# Side-chain replacements in a minibinder against the S-Ena endospore appendage

The binder, an 83-residue miniprotein, covered a surface of β-strands and adjoining loops on the S-Ena type endospore appendage of Bacillaceae. This surface offered backbone hydrogen-bonding groups, hydrophobic side chains and scattered charges. All structures and outcomes described here are model predictions, not experimental findings.

Target sequence: MSRSKSLFQEDHPLCEKRRPHQSKGELVEENICGVFRIDPLLNPYAPIWEAVGDIGPVSGTLSIYYDGGVCEEVEVLIDHCHEPAFYVPEGNTRTRTYQQLCKVTIVARDRRKETGSIQHPHGHKKHSVCTGRYCLTIYYHVKGYKKKSHKKQDCVNKDCHGGC

Starting binder sequence: MKKKYKLVSMRVYPKPSKKLLKKIKDFISENPSNILDKEFLKKYGIKAAIVHRDQDDNEVIVIIIFDKGDRQYVARVRLEEID

Predicted complex (target, then binder):
């Protein structure tokens, strides 16, 4: 149970739909690139980006390059969907644009064993780990540093102050 | 044992007053791992995005949105694991 304080109000849905056009704040752009390394035998999941709290609608472009490993492809999970939004085959890059983006997880499963692939006598060499790179460009709005005029409605707004 | 992090860099936008900047920096520098703790973030009502840039080095970028007065500020914080 979170302790809510009116000063730091937050929203519980991790992925919340919004009317994007009602922003009057300043647009912020973030460019972040990183790597992923997944050993499917130990932990097939690599979360790479996650929003906490309601930071508003985050739009952006996600680009994922799968360098290679034991898996023929990796899966990309968006937000809290359980089905992969897309796949990235070995040696390929896939790019997707989103209007709302809350979480990105890359998943590597060794499907060769699941499909009955023939294992070589040497087993897995140093390529059991699935590796790649990603770049995330995201945009979101923050409340502006200046409220345009509010000099009108002084009688209404000043009731709380000016009453004294 | 929880991983320990150090603050590598921080940029705050829009430019805050010197007093506010020091307050933000002191808050984060006291225990940088706190901004990776979702329960801590919820306790203070802090909106954040956590980006894991390099799992082997445990490099993390945290984007934090602060409400102060009638504005919001954004701190882009880069943390690196110690040890």
């Amino acid at each position: 149970m979170s302790r809510s304080k009116s000063l730091f109000q937050e929203d519980h849905p991790l992925c919340e739909k919004r009317r994007p056009h009602q922003s009057k704040g300043e647009l912020v752009e973030e460019n972040i690139c990183g790597v992923f390394r997944i050993d499917p035998l130990l932990n097939p999941y690599a979360p790479i980006w996650e929003a906490v709290g309601d930071i508003g609608p985050v739009s952006g472009t996600l680009s994922i390059y799968y360098d290679g490993g034991v898996c023929e492809e990796v899966e990309v999970l968006i937000d809290h969907c359980h089905e992969p939004a897309f796949y990235v085959p070995e040696g390929n890059t896939r790019t997707r644009t989103y209007q709302q983006l809350c979480k990105v997880t890359i998943v590597a499963r060794d499907r060769r064993k699941e499909t009955g692939s023939i294992q070589h006598p040497h087993g897995h060499k140093k390529h059991s780990v699935c590796t790649g790179r990603y770049c995330l460009t995201i945009y979101y709005h923050v409340k502006g540093y200046k409220k345009k005029s509010h000099k009108k409605q002084d009688c209404v707004n000043k009731d709380c102050h000016g009453g004294c | 044992m929880k991983k320990k992090y150090k603050l590598v860099s921080m940029r705050v936008y829009p430019k805050p007053s010197k007093k506010l900047l020091k307050k933000i920096k002191d808050f984060i520098s006291e225990n940088p791992s706190n901004i990776l703790d979702k329960e801590f973030l919820k306790k203070y009502g802090i909106k954040a995005a956590i980006v894991h840039r390099d799992q082997d080095d445990n490099e993390v970028i945290v984007i934090i949105i602060f409400d102060k007065g009638d504005r919001q500020y954004v701190a882009r914080v880069r943390l690196e694991e110690i040890d």

Initially, the binder's second strand paired with the target's backbone at Ile48, Glu50, Val52 and Val35. Its third strand lay against the target's Glu30, Ile55 and Tyr140, and its fourth reached Val142 and Lys143. Each mutant was made from, and compared with, the best design so far, called the template.

## 1. G45W and I50G

With G45W and I50G, computed binding went down sharply. In the second strand, the binder's Gly50 lost the backbone hydrogen bond that isoleucine had made with target Glu50, while the new loop tryptophan only grazed the target. The pose shifted and neighbouring strand contacts broke. Glycine's flexibility may have loosened the strand, although neither replacement was tested alone.

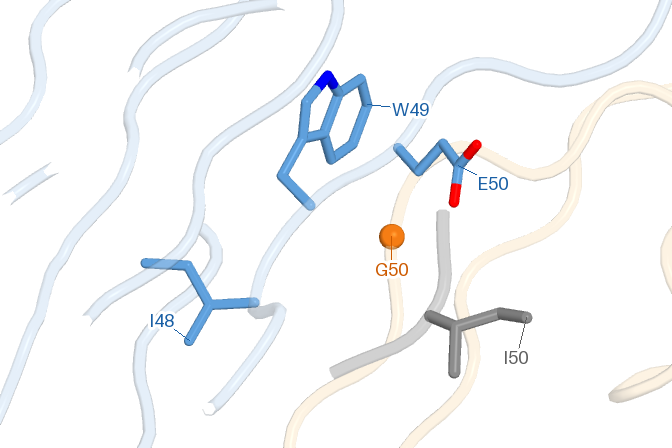
I50G beside target Ile48, Trp49 and Glu50, with the old binder laid onto the new pose; old side chains are gray, new ones orange and target residues blue. Each close-up shows one of several predicted models, with close polar atoms joined by dashes; the text follows the consensus of the predictions, so the two can differ.

## 2. Y13F and A48R

The mutant carrying Y13F and A48R was strongly disfavored by the calculation. No reliable pose emerged. The binder's Tyr13 had been marginal to the interface, whereas its Ala48 had paired with the backbone of target Val52, where a long, charged arginine may have been hard to accommodate.

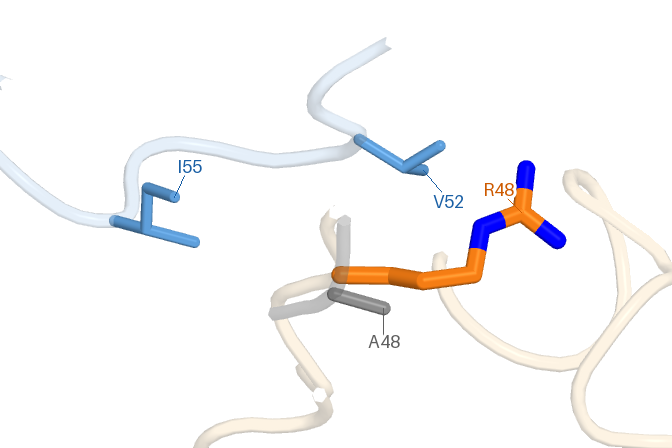
A48R laid onto the earlier pose, near target Val52 and Ile55.

## 3. R53T

R53T was predicted to be beneficial. The binder's Thr53 kept the backbone pairing with target Val35 but gave up arginine's hydrogen bond to the backbone of target Cys33. Contacts alone did not explain the gain; β-branched threonine favors strands and may have steadied this one. The mutant became the template.

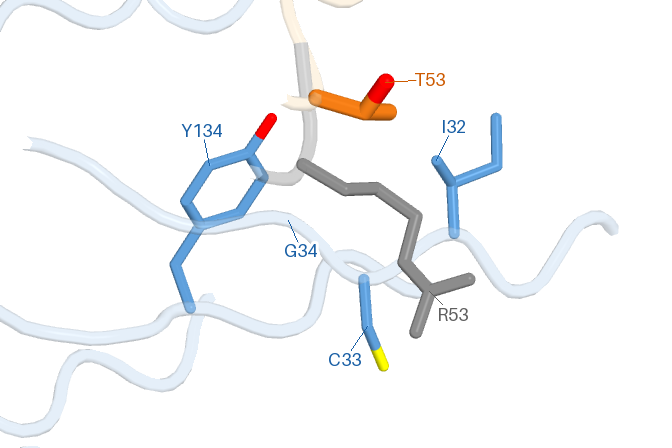
R53T beside target Ile32, Cys33, Gly34 and Tyr134.

## 4. F27Y, K47E, K68A and R71K

Together, F27Y, K47E, K68A and R71K underperformed badly in silico. Binder positions 27 and 68 had no persistent target contact, and Lys71 lost arginine's packing on target Gly144. The binder's Glu47 still lay against target Asp54 and Ile55, but now placed like charges together. That repulsion may have contributed to the shifted pose.

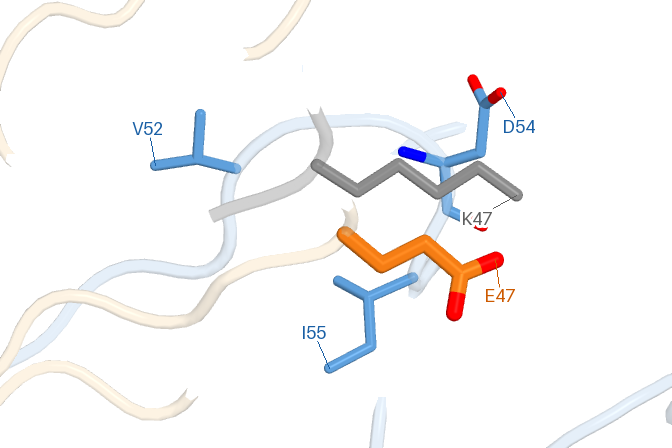
K47E beside target Val52, Asp54 and Ile55.

## 5. A48V, T53R, Q55F and D70H

Combining A48V, T53R, Q55F and D70H gave a mutant expected to be a weaker binder. The strand pairing slipped: the binder's restored Arg53 bonded to target Ile48 instead of Val35, and its Val48 traded pairing with target Val52 for packing on Ile55. In the binder's loops, Phe55 packed on target Ala46 and Pro47 without glutamine's hydrogen bond, and His70 lost a salt bridge to target Arg19.

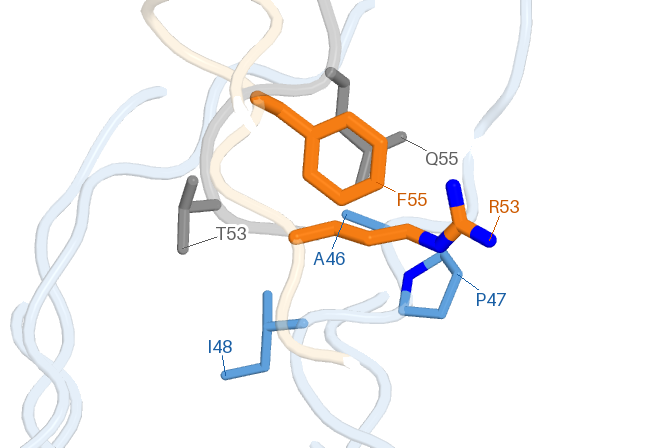
Q55F and T53R near target Ala46, Pro47 and Ile48, with the old binder laid onto the new pose.

## 6. D67N

Computed binding fell with D67N. This third-strand residue had only brushed target Lys143, and as asparagine it brushed target Glu16 and Lys17. Elsewhere, the binder's Asp56 lost its salt bridge to target Arg37. Negative charge near Lys143 may have helped position the binder, but the local contacts explained little.

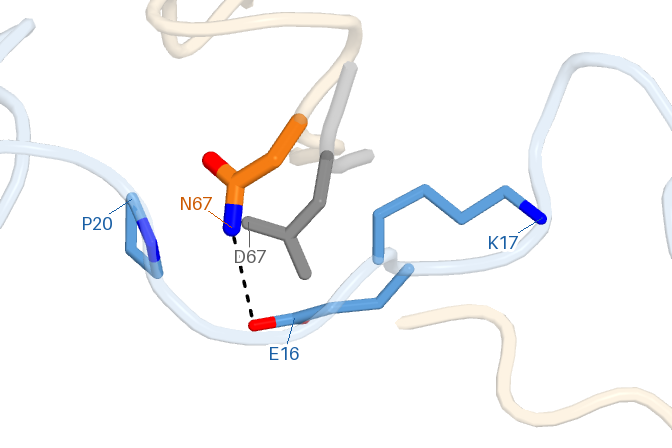
D67N near target Glu16, Lys17 and Pro20, with the old binder laid onto the new pose.

## 7. L36R and I50L

The pairing of L36R with I50L was predicted to be deleterious. From the second helix, the binder's Arg36 formed a new salt bridge with target Glu50. Its Leu50 packed on target Trp49, Ala51, Ile55 and Tyr140, but lost isoleucine's backbone bond to target Glu50 as the pose shifted. The added packing apparently did not compensate.

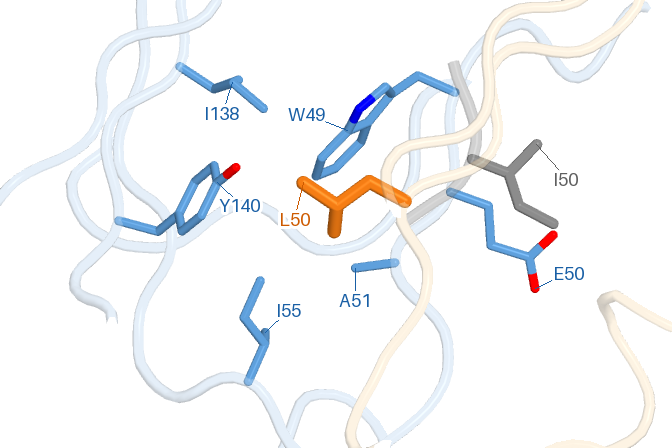
I50L among target Trp49, Glu50, Ala51, Ile55 and Tyr140, with the old binder laid onto the new pose.

## 8. L36R

L36R alone underperformed in silico. Where leucine had made no lasting contact, arginine bridged to target Glu50 and packed on Val52. The pose moved again, and target Val52 switched its backbone partner from the binder's Ala48 to Ala49. The salt bridge thus seemed to come at the cost of the original strand register.

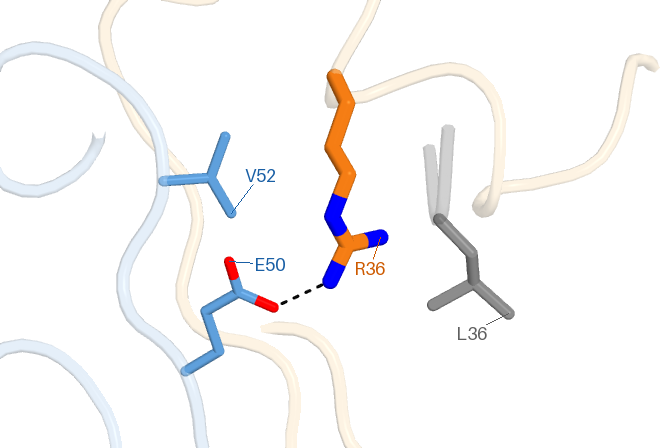
L36R beside target Glu50 and Val52, with the old binder laid onto the new pose.

## 9. Y44Q, K68H, G69D and Q72E

The calculation favored the combination of Y44Q, K68H, G69D and Q72E. The first three new residues made no sustained target contact. In the fourth strand, the binder's Glu72 retained glutamine's packing on target Val142 and Lys143 and its hydrogen bonds to the latter, while binder Asp70 gained a salt bridge to that lysine. Extra negative charge plausibly suited this basic region, though no single replacement could be credited. All four entered the template.

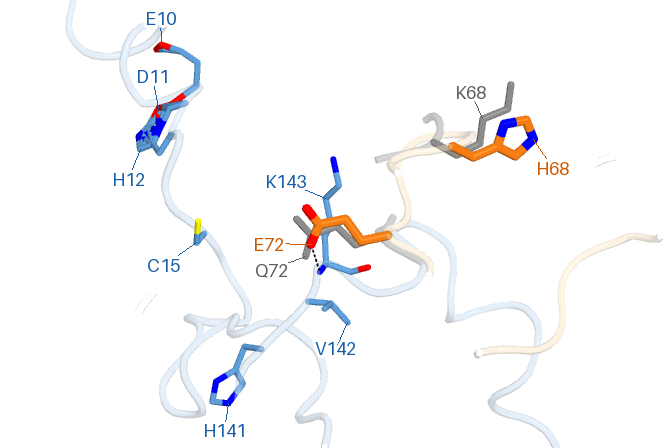
Q72E and K68H, with target residues including His141, Val142 and Lys143.

## 10. I65D

I65D was expected to yield a much weaker binder. The third-strand isoleucine had packed on target Ile55 and Tyr140; aspartate kept only the Ile55 contact, and the pose shifted. Placing a charge against this hydrophobic patch probably carried a heavy desolvation cost.

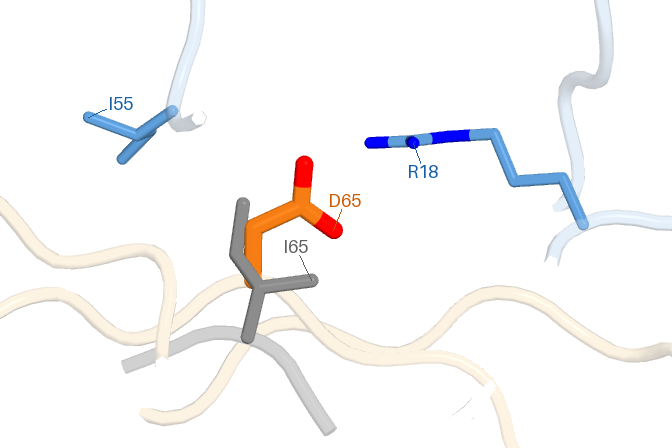
I65D near target Arg18 and Ile55, with the old binder laid onto the new pose.

## 11. H52S and I63P

H52S with I63P was predicted to be severely deleterious. The complex could not be modelled with confidence. The binder's His52 had packed on target Ile48 and bonded through its backbone to Ile48 and Tyr134, while its Ile63 had packed on target Glu30. Proline lacks a backbone NH and may have disrupted the third strand, but serine's share remained unresolved.

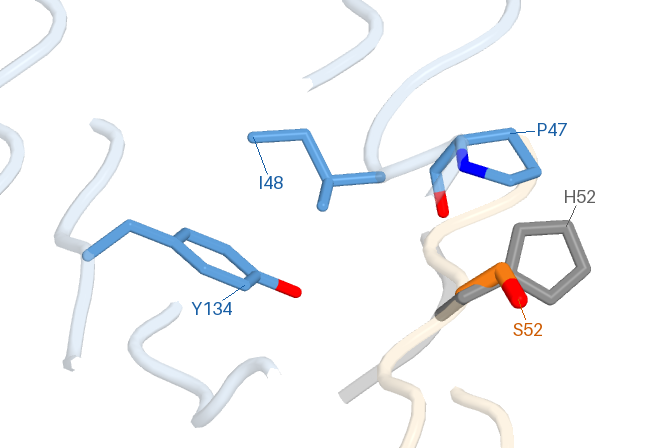
H52S laid onto the earlier pose, near target Pro47, Ile48 and Tyr134.

## 12. K47R, I50K, E72M and R76N

Computed binding dropped steeply with K47R, I50K, E72M and R76N. No dependable pose was found. All four positions had touched the target, including binder Ile50 at target Glu50 and Val52, binder Glu72 at target Lys143, and binder Arg76 in a salt bridge with target Glu30. Several anchors may have been disturbed at once.

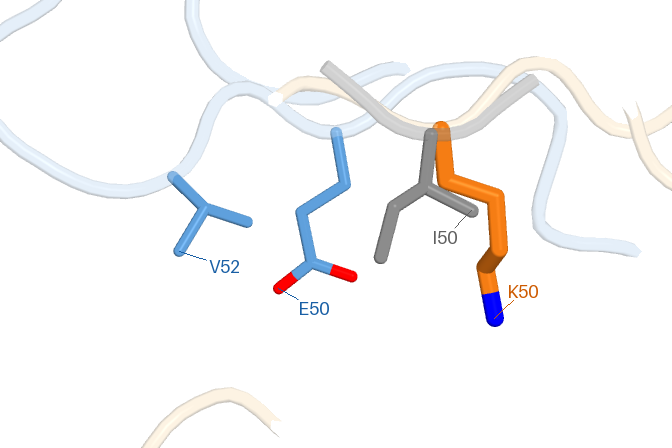
I50K laid onto the earlier pose, near target Glu50 and Val52.

## 13. Y13W and D70E

The Y13W and D70E mutant was disfavored by the calculation. In the first strand, tryptophan exchanged tyrosine's hydrogen bond to target Glu30 for one to Glu26, and packed more widely. The binder's Glu70 lost aspartate's salt bridges to target Lys143 and Lys146, and the pose shifted. Conserving charge had not conserved the interactions.

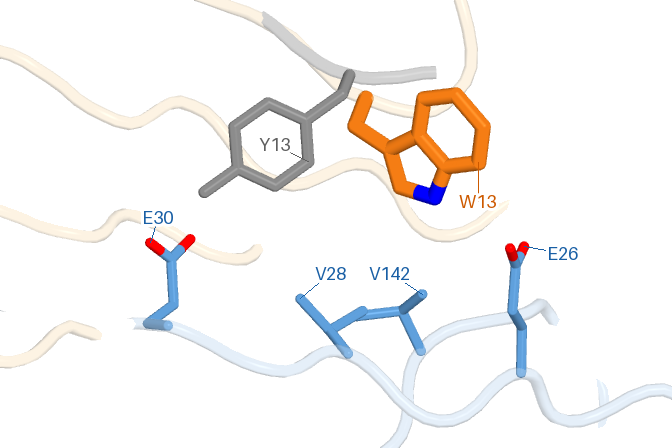
Y13W among target Glu26, Val28, Glu30 and Val142.

## 14. Q55Y and R76H

With Q55Y and R76H, the mutant outperformed the template in silico. The binder's Tyr55 kept glutamine's hydrogen bond to the backbone of target Pro47 and added packing on Phe36, Arg37, Ala46 and Pro47. Unlike the earlier phenylalanine, it offered both a ring and a hydroxyl. The binder's His76 replaced a salt bridge to target Glu30 with a hydrogen bond and packing. Tyrosine was a plausible but unisolated source of the gain, and both replacements were carried forward.

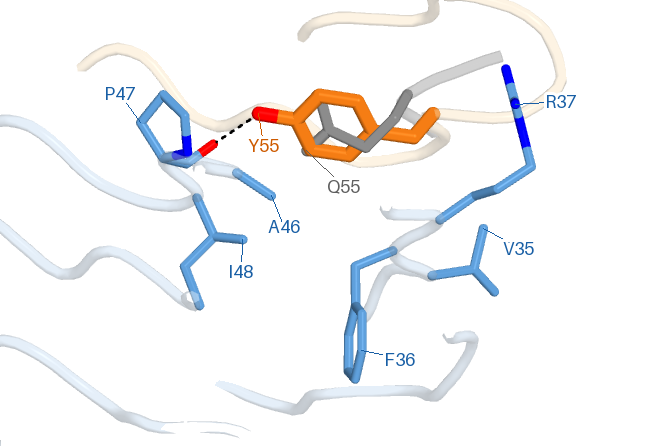
Q55Y among target Phe36, Arg37, Ala46 and Pro47.

## 15. I50L and D67N

I50L combined with D67N underperformed by a wide margin in silico. Its pose was uncertain. In the template, the binder's Asp67 formed a salt bridge with target Lys143, which asparagine could not reproduce. Leucine, lacking β-branching, may also have supported the pairing with target Glu50 less well than isoleucine.

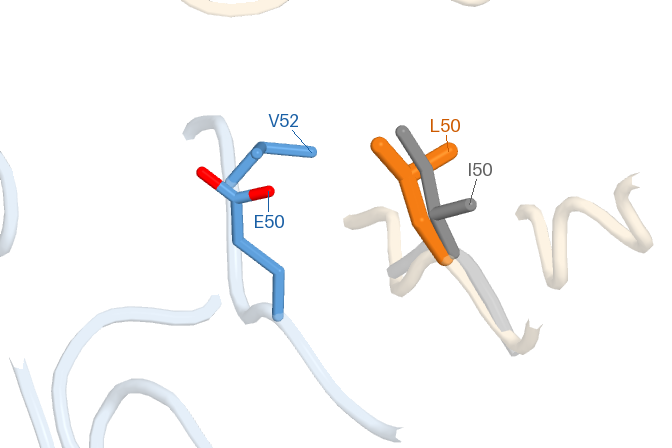
I50L near target Glu50 and Val52.

## 16. E39Q, T53S, D54E and E72S

The set of E39Q, T53S, D54E and E72S was predicted to be highly deleterious. Binder position 39 stayed clear of the target. The binder's Ser53 lost its pairing with target Val35, and its Glu54 traded packing there for a backbone hydrogen bond to target Arg37. Binder Ser72 kept contact with target Val142 but not Lys143, so both ends of the interface appeared to loosen.

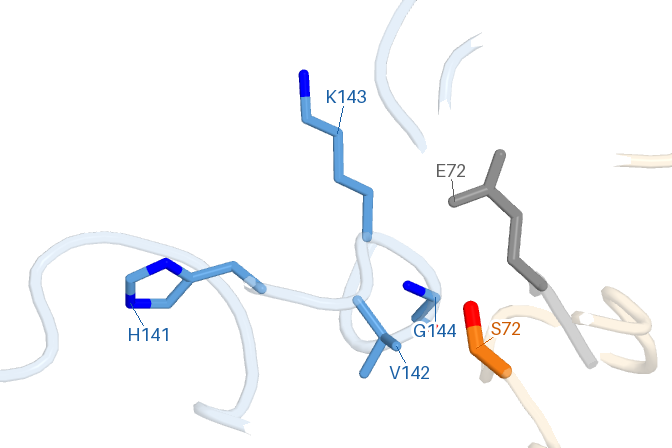
E72S beside target His141, Val142, Lys143 and Gly144.

## 17. H52G and D67N

H52G together with D67N sent computed binding far down. No credible pose resulted. Glycine may have destabilized the strand where the binder's His52 had bonded to target Ile48 and Tyr134, while asparagine removed the charge facing target Lys143. Their contributions could not be separated.

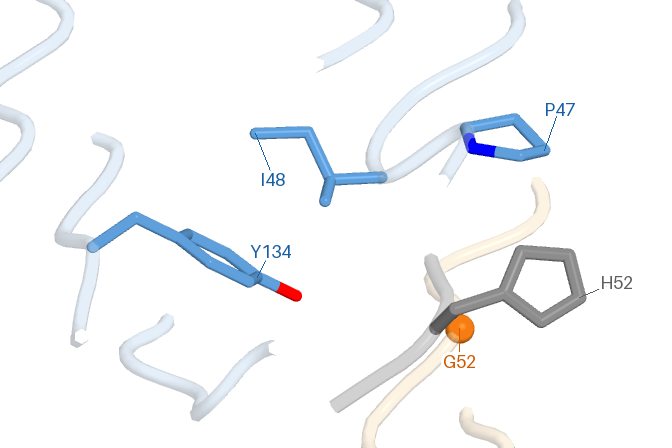
H52G laid onto the earlier pose, near target Pro47, Ile48 and Tyr134.

## The final design and the target's preferences

The best design was mutant 14, which carried Y44Q, R53T, Q55Y, K68H, G69D, Q72E and R76H. Its interface was modelled confidently, and it was expected to be a much stronger binder than the starting design.

Final binder sequence: MKKKYKLVSMRVYPKPSKKLLKKIKDFISENPSNILDKEFLKKQGIKAAIVHTDYDDNEVIVIIIFDHDDREYVAHVRLEEID

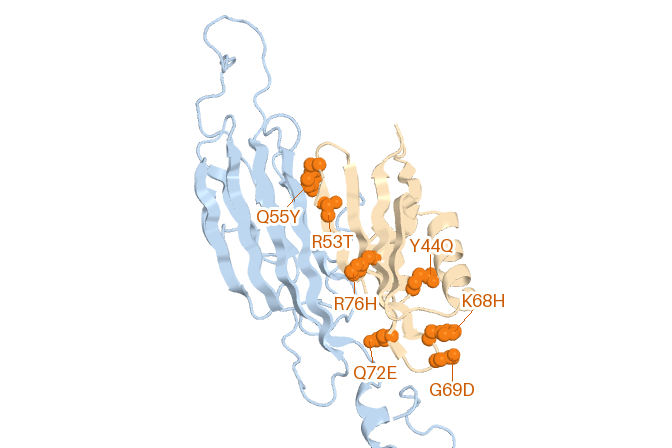
The final complex, with the target pale blue, the binder pale orange and side chains differing from the start as orange spheres.

The predictions favored a second strand held in register, with binder Ala48, Ile50, His52 and Thr53 pairing with target Val52, Glu50, Ile48 and Val35, respectively. Single replacements supported threonine over arginine at binder position 53, hydrophobic isoleucine at 65 against target Ile55 and Tyr140, and aspartate at 67 near target Lys143. Less directly, combined replacements supported tyrosine at 55 against target Phe36 and Pro47, acidic side chains at 70 (specifically aspartate) and 72 near target Lys143, and histidine at 76 facing target Glu30.

The calculations disfavored a charge at binder position 65 and arginine at 36, whose salt bridge came with a slipped register. Mutants placing glycine or proline in the contacting strands, or replacing binder Ala48, Ile50 or His52, also fared poorly, although always alongside other changes. Overall, the predictions favored added contacts only when the backbone pairing survived.